The binder, a nanobody, covered a largely helical surface of an antibiotic biosynthesis monooxygenase from Cupriavidus, where glutamates lie among hydrophobic side chains. All structures and effects described here came from computation, and none from experiment.

Target sequence: MHTVVRTYSGSGASELFDLLAQHKDEIEPLMREVQGLLSYTLVRGDAGGFSVTTCTDKAGTDESVKVAKTWIAEHATGISVGAPTITEGTVIVQSK

Starting binder and first baseline: EVQLVESGGGLVQAGGSLRLSCVASGITLEDSFMAWYRQPPGNERDWVATIYRRAPLYADSVKGRFTVSRDNAKNTLYLQMNSLEPEDTATYYCWDLFNGIWGQGTLVTVSS

Folding the sequences together gives this model.
Amino acid sequence: MHTVVRTYSGSGASELFDLLAQHKDEIEPLMREVQGLLSYTLVRGDAGGFSVTTCTDKAGTDESVKVAKTWIAEHATGISVGAPTITEGTVIVQSK
Amino acid sequence: EVQLVESGGGLVQAGGSLRLSCVASGITLEDSFMAWYRQPPGNERDWVATIYRRAPLYADSVKGRFTVSRDNAKNTLYLQMNSLEPEDTATYYCWDLFNGIWGQGTLVTVSS
Repeated sequence: MHTVVRTYSGSGASELFDLLAQHKDEIEPLMREVQGLLSYTLVRGDAGGFSVTTCTDKAGTDESVKVAKTWIAEHATGISVGAPTITEGTVIVQSK
Repeated sequence: EVQLVESGGGLVQAGGSLRLSCVASGITLEDSFMAWYRQPPGNERDWVATIYRRAPLYADSVKGRFTVSRDNAKNTLYLQMNSLEPEDTATYYCWDLFNGIWGQGTLVTVSS
């Protein structure tokens, strides 16, 4: 079980998360198509936000990063936002 | 090498329908993030639709009129275009967003 966190901050990040919130009904079904997806959480913060994606393995979390990057490149063309900070690793504990 | 070949364009009257095809080789369409774009005469390319596995998405201008689909056995992407309008006149391209590859295009002309 593997998790990736993508964090967006700085110029354009708040505007990006406005767009992501507007398209939540489209993003959710898209992310459900990622192989081995266990959970996907998209969180708005004060000046941007982050996502937390958990998959059965790293191949799934790598796919999730590629899918998300592709969607943003196609739909956020007018938003100047830097690349996300990516933090990832093997899940040691998950509690529901 | 990845190749994408569009077909099915032509002249159609307003209110008519067409189905475009995009045959792929060198990739498996089921595993790729595919798109339809169009380029109206004298204008830039505009996004029309995307599909990733079973998750389609449409531009507002085509919602309810256009349907993107895929036949995995034929490795072919489709765009069903209904209720066509003169502003739909364009060269239509299929695009593999993961590999950055696009086809030669197929011309659709919608007359009033």

Residues are numbered sequentially along each chain, not by an antibody scheme.

## Variant 1: position 54

Serine in place of the binder's Arg54 seemed, in the model, to diminish affinity sharply. This CDR2 arginine had formed a salt bridge with the target's Glu33, which a short, neutral serine could not reproduce. The variant found no reliable binding position, and the baseline stayed.

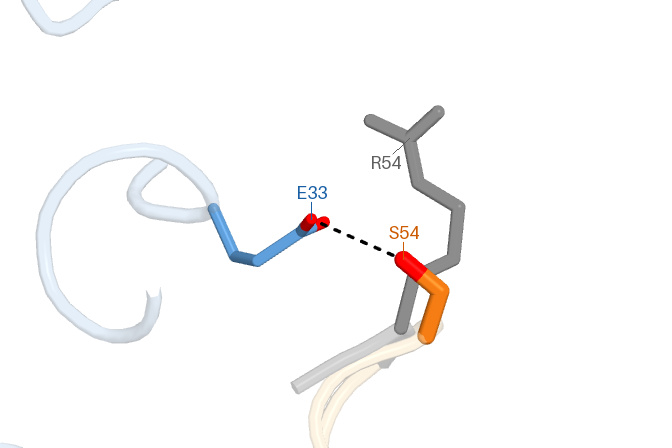
Serine in place of Arg54 near the target's Glu33, with the old side chain gray, the new one orange and target residues blue. Dashes in these pictures mark polar contacts in a single prediction; only those that persist from model to model count as bonds in the text.

## Variant 2: positions 52 and 54

Isoleucine in place of Tyr52 and tyrosine in place of Arg54, both in CDR2, were predicted to disfavor binding strongly. Tyr52 had rested against the target's Leu30, Glu33 and Val67 and hydrogen-bonded to Glu63. The pair removed that ring and hydroxyl along with the neighboring positive charge, so neither substitution could be blamed alone. The complex could not be modelled with confidence.

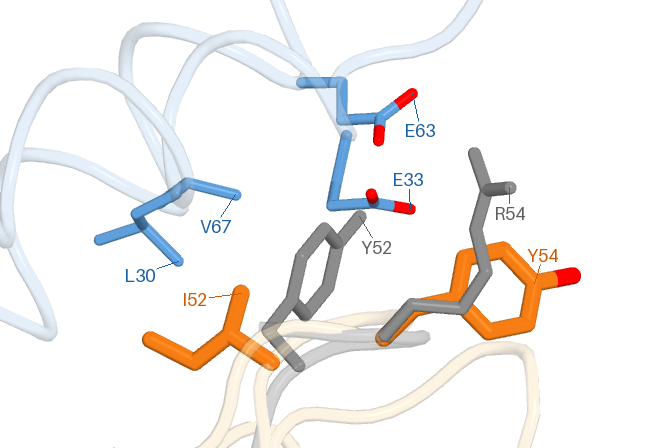
Isoleucine in place of Tyr52 and tyrosine in place of Arg54, overlaid on the earlier pose by the target's Leu30, Glu33, Glu63 and Val67.

## Variant 3: position 98

Bearing leucine in place of Phe98, the binder was predicted to bind much less strongly. The CDR3 phenylalanine had lain against the target's Lys66 and Thr70. Although no dependable structure emerged, the loss suggested that a smaller hydrophobic group could not replace a flat ring there.

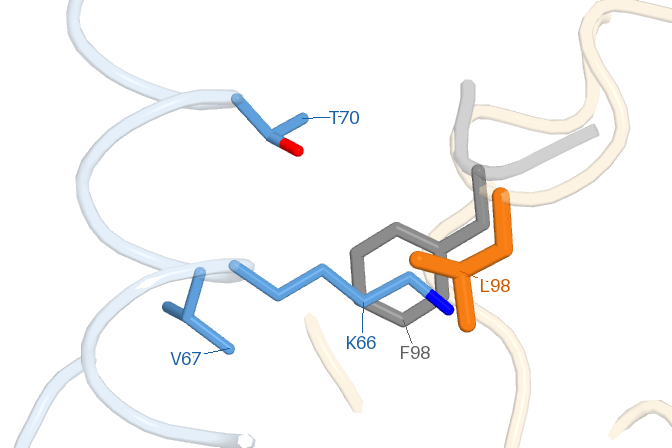
Leucine in place of Phe98, overlaid on the earlier pose beside the target's Lys66, Val67 and Thr70.

## Variant 4: position 98

With isoleucine in place of Phe98, the binder's modelled hold loosened greatly. Its placement was again uncertain. Branching the side chain differently apparently did nothing to restore the ring's coverage of the target's Lys66 and Thr70.

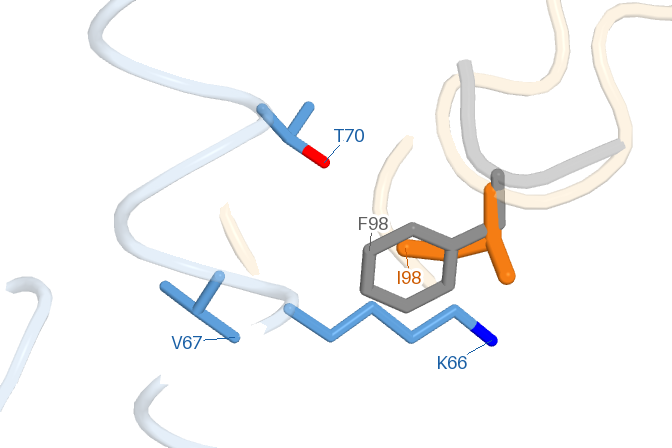
Isoleucine in place of Phe98, overlaid on the earlier pose beside the target's Lys66, Val67 and Thr70.

## Variant 5: positions 33 and 53

Isoleucine in place of Phe33 and threonine in place of Arg53 together lowered predicted affinity. Phe33, in CDR1, had touched the target's Leu30 and Thr70. Arg53, in CDR2, had lain along the target's Glu33, hydrogen-bonded to its backbone and formed a salt bridge with Glu63. Losing either the ring or the long cation could have mattered, and the variant gave no trustworthy structure.

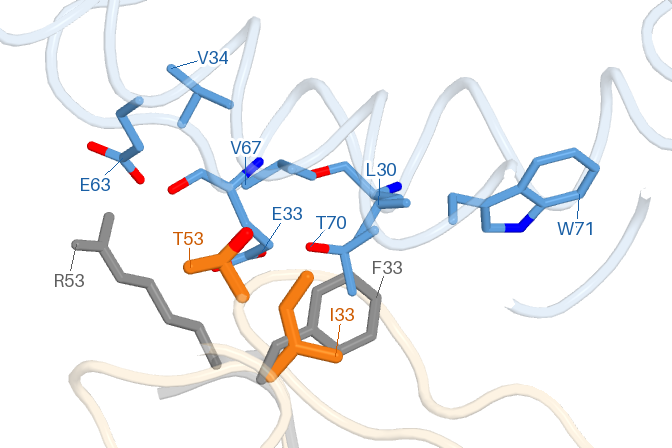
Isoleucine in place of Phe33 and threonine in place of Arg53, overlaid on the earlier pose near the target's Leu30, Glu33, Glu63 and Thr70.

## Variant 6: position 98

Glutamine in place of Phe98 was computed to disfavor binding, and its docking was unresolved. Glutamine cost less than leucine or isoleucine, so hydrophobicity alone did not explain the preference. All three lacked the aromatic face that had met the target's Lys66 and Thr70.

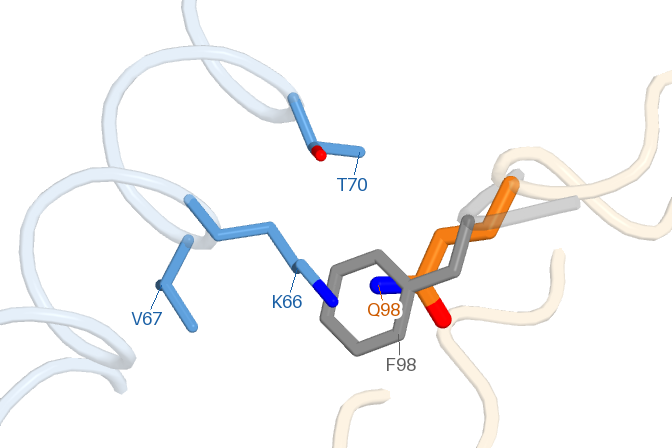
Glutamine in place of Phe98 beside the target's Lys66, Val67 and Thr70.

## Variant 7: position 52

Bearing tryptophan in place of Tyr52, the binder was expected to bind less strongly. No clear binding position emerged. The larger ring may have fitted poorly between the target's Leu30, Glu33 and Val67, and it had no hydroxyl to offer Glu63.

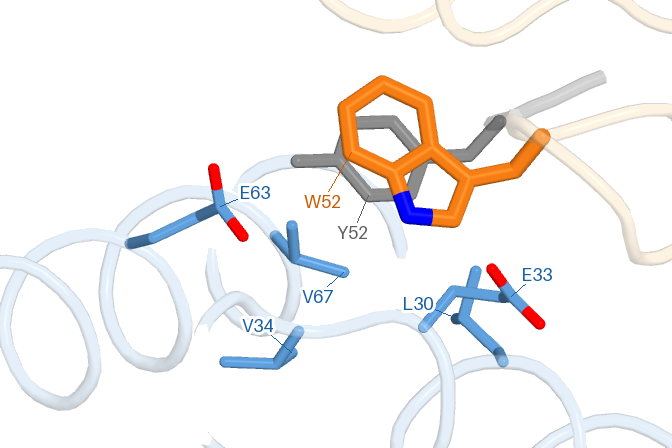
Tryptophan in place of Tyr52 among the target's Leu30, Glu33, Val34, Glu63 and Val67.

## Variant 8: positions 54 and 97

With threonine in place of both Arg54 and Leu97, the binder's predicted hold tightened. Thr54 exchanged the salt bridge to the target's Glu33 for a hydrogen bond. In CDR3, Thr97 kept leucine's contact with the target's Thr70 but no longer reached Glu74.

The binder's framework Trp47 now touched and hydrogen-bonded to Glu74, while its Tyr37 lost a hydrogen bond there. Its Phe33 shifted from the target's Leu30 to Val67, and its Leu57 left His75. Neither substitution was isolated, and the contacts did not explain why threonine was tolerated at 54 when serine had not been. This variant became the baseline.

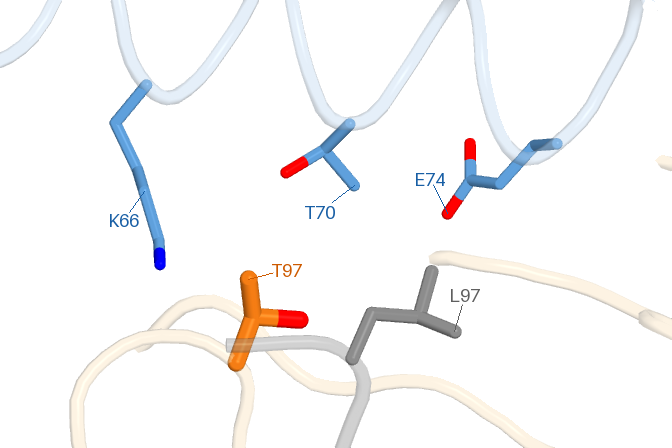
Threonine in place of Leu97 near the target's Lys66, Thr70 and Glu74.

## Variant 9: positions 53 and 57

Lysine in place of Arg53 and tryptophan in place of Leu57 seemed to diminish modelled affinity. Lysine preserved arginine's interactions with the target's Glu33 and Glu63. Trp57, in CDR2, kept Leu30, gave up Glu26, reached Trp71 and His75, and hydrogen-bonded to Glu74. However, the binder's Tyr52, Thr97 and Phe98 lost touch with the target's Val34, Thr70 and Glu63, respectively. The bulky ring may have gained contacts at its neighbors' expense, though lysine could also have contributed.

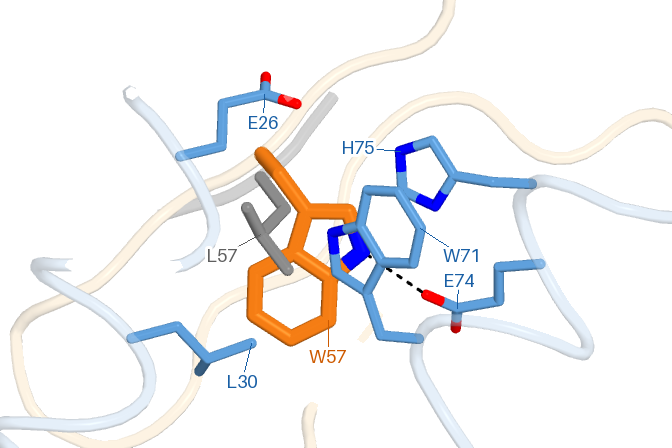
Tryptophan in place of Leu57 near the target's Glu26, Leu30, Trp71, Glu74 and His75.

## Variant 10: positions 52 and 97

Tryptophan in place of Tyr52, combined with isoleucine in place of Thr97, strongly disfavored binding in the prediction. The model could not place the binder securely. Tryptophan had already been unfavorable alone, and extra bulk at 97, beside the target's Thr70, may have compounded the loss of tyrosine's bond to Glu63.

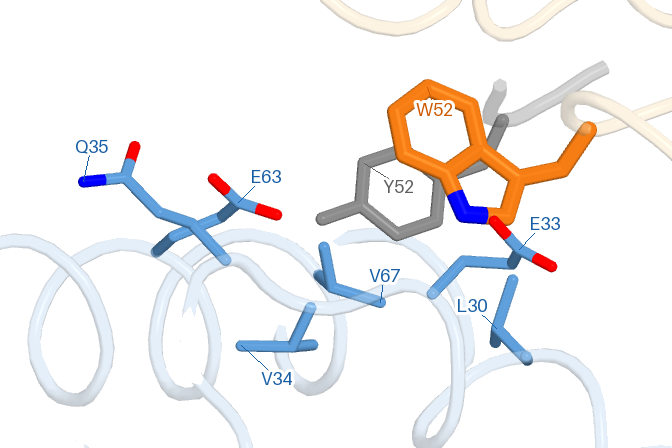
Tryptophan in place of Tyr52 near the target's Leu30, Glu33, Glu63 and Val67.

## Variant 11: position 97

Bearing glycine in place of Thr97, the binder was predicted to bind much more strongly. Glycine only grazed the target's Thr70, which threonine had leaned on, but the binder's Phe33 gained contacts with Leu30, Trp71 and Glu74. Meanwhile, the binder's Tyr52 and Phe98 lost their packing against Glu63, and its Leu57 left Leu30. Removing the side chain probably let Phe33 settle closer, whether by making room or by freeing the CDR3 backbone. This became the baseline.

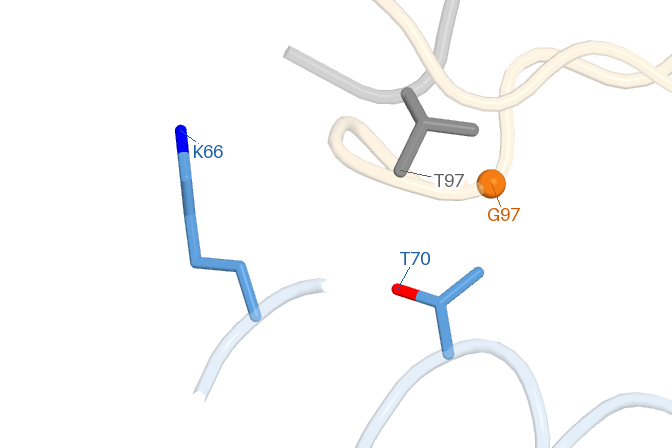
Glycine in place of Thr97 beside the target's Lys66 and Thr70.

## Variant 12: positions 55 and 97

With proline in place of Ala55 and serine in place of Gly97, the computed hold loosened sharply. Ala55, in CDR2, had nestled against the target's Leu30 and Glu33. Proline could have distorted that loop, while serine put a side chain back beside Thr70. Without a credible structure, the effects could not be separated.

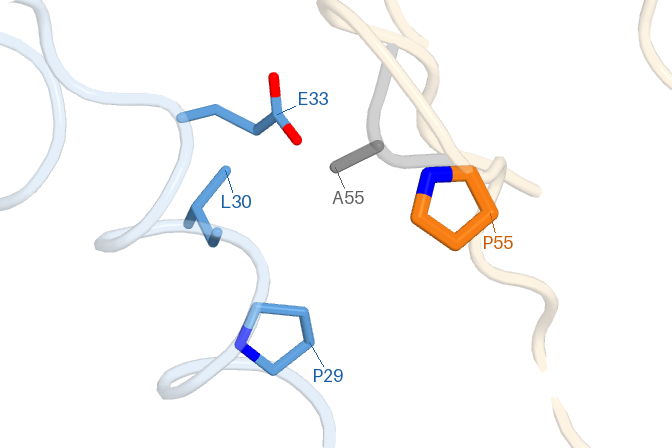
Proline in place of Ala55 near the target's Pro29, Leu30 and Glu33.

## Variant 13: positions 35 and 52

Valine in place of Ala35 and phenylalanine in place of Tyr52 reduced predicted affinity. Phe52 kept tyrosine's packing and also touched the target's Val34 and Glu63, but could not hydrogen-bond to Glu63. Val35, in CDR1, pressed against Glu74, which alanine had only brushed. The binder's Trp47 lost its hydrogen bond to Glu74, Trp95 lost contact with that glutamate, and Phe33 left Trp71. Extra nonpolar contact apparently did not compensate for poorer hydrogen bonding to the glutamates.

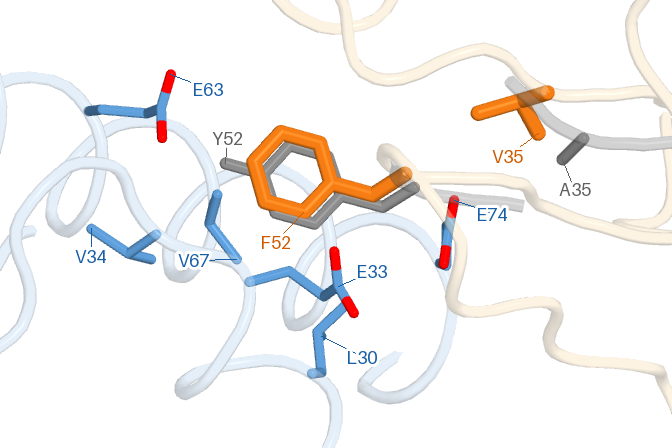
Phenylalanine in place of Tyr52 and valine in place of Ala35, with the target's Leu30, Glu33, Val34, Glu63, Val67 and Glu74.

## Variant 14: positions 33 and 56

Tyrosine in place of Phe33 and lysine in place of Pro56 were predicted to favor binding. Tyr33 retained contact with the target's Leu30, Val67, Thr70 and Glu74, lost Trp71, and added a hydrogen bond to Glu74. The binder's Ala55 drew away from the target's Glu33. Neither residue at 56 touched the target consistently. The new bond was a plausible cause, but lysine could have helped through its charge or the shape of CDR2. The baseline took on both substitutions.

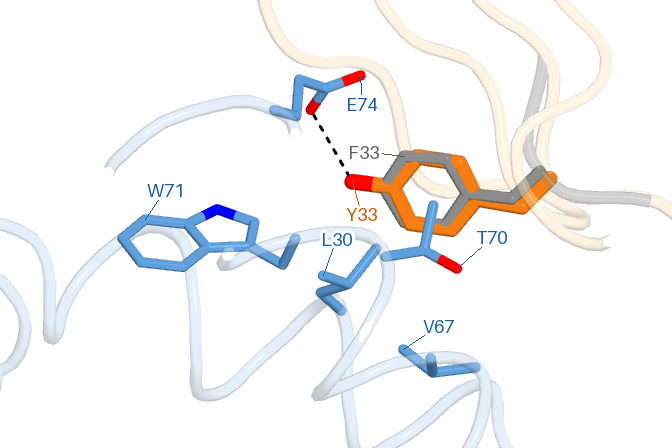
Tyrosine in place of Phe33 among the target's Leu30, Val67, Thr70, Trp71 and Glu74.

## Variant 15: positions 50 and 53

Bearing alanine in place of Thr50 and proline in place of Arg53, the binder was computed to bind less strongly. Ala50, in CDR2, lost threonine's hydrogen bond to the target's Glu74 and scarcely reached it, and the binder's Trp95 also lost contact there. Pro53 still touched the target's Glu33, but lacked the bond to its backbone and the salt bridge to Glu63. Either set of lost polar contacts could have accounted for the decline.

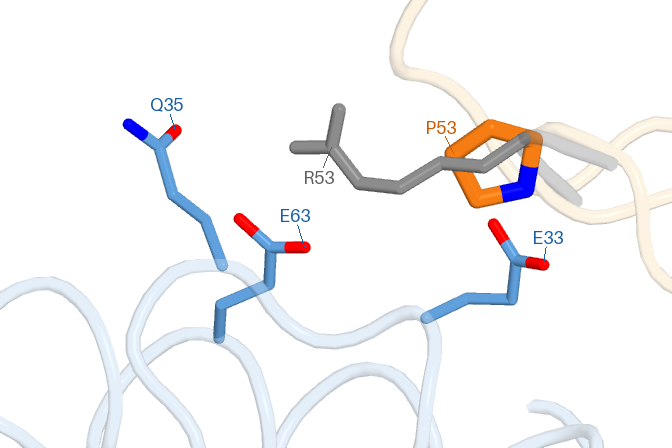
Proline in place of Arg53 near the target's Glu33, Gln35 and Glu63.

## Variant 16: position 52

With valine in place of Tyr52, the binder's predicted hold loosened greatly, and no convincing complex emerged. Valine was probably too short to span the target's Leu30, Glu33 and Val67, and it could not hydrogen-bond to Glu63. The baseline stayed.

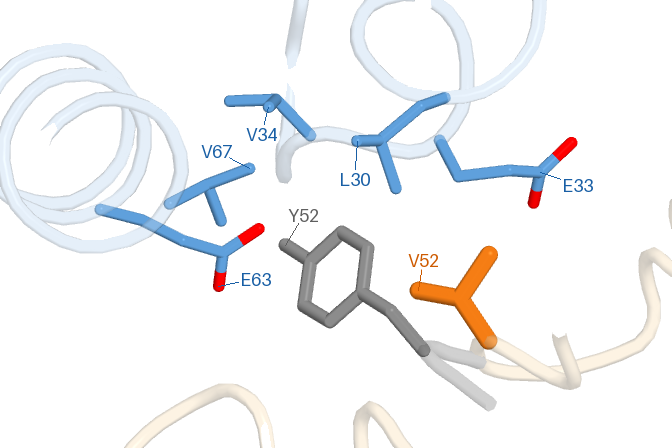
Valine in place of Tyr52 near the target's Leu30, Glu33, Val34, Glu63 and Val67.

## The resulting design

Variant 14 was the best overall, carrying Tyr33, Thr54, Lys56 and Gly97. Its interface was modelled with confidence, and its predicted binding was far better than that of the starting binder.

Final sequence: EVQLVESGGGLVQAGGSLRLSCVASGITLEDSYMAWYRQPPGNERDWVATIYRTAKLYADSVKGRFTVSRDNAKNTLYLQMNSLEPEDTATYYCWDGFNGIWGQGTLVTVSS

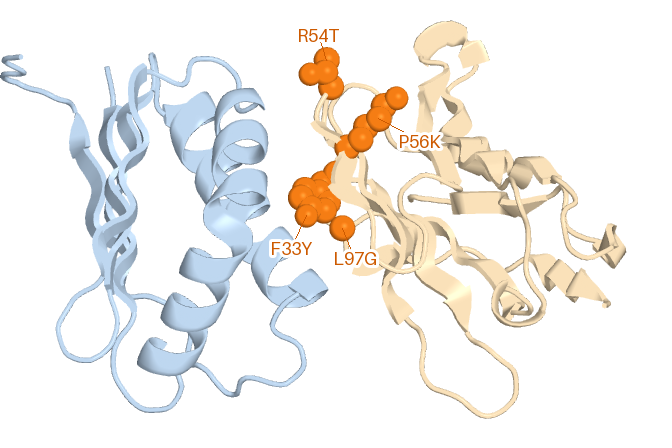
The final complex, with the target pale blue, the binder pale orange and side chains that differ from the start as orange spheres.

## What the target wants

The predictions favored aromatic rings over the target's Leu30, Val67 and Thr70, with hydrogen-bond donors for the surrounding glutamates. The binder's Tyr52 supplied both and reached Glu63, and every variant that replaced it fared worse. Tyr33 played a similar role at Glu74, supported by Trp47, Thr50 and Trp95. Phe98 covered the target's Lys66, Val67 and Thr70. Arg53 linked the target's Glu33 and Glu63 with a long, positive side chain, while Thr54 hydrogen-bonded to Glu33. Glycine was favored at 97, apparently because it let other residues fit better.

The models argued against nonaromatic residues at binder positions 52 and 98, tryptophan at 52 and serine at 54. Added bulk at 35, 57 or 97 and proline at 53 or 55 also accompanied predicted losses, although these were tried only alongside other substitutions.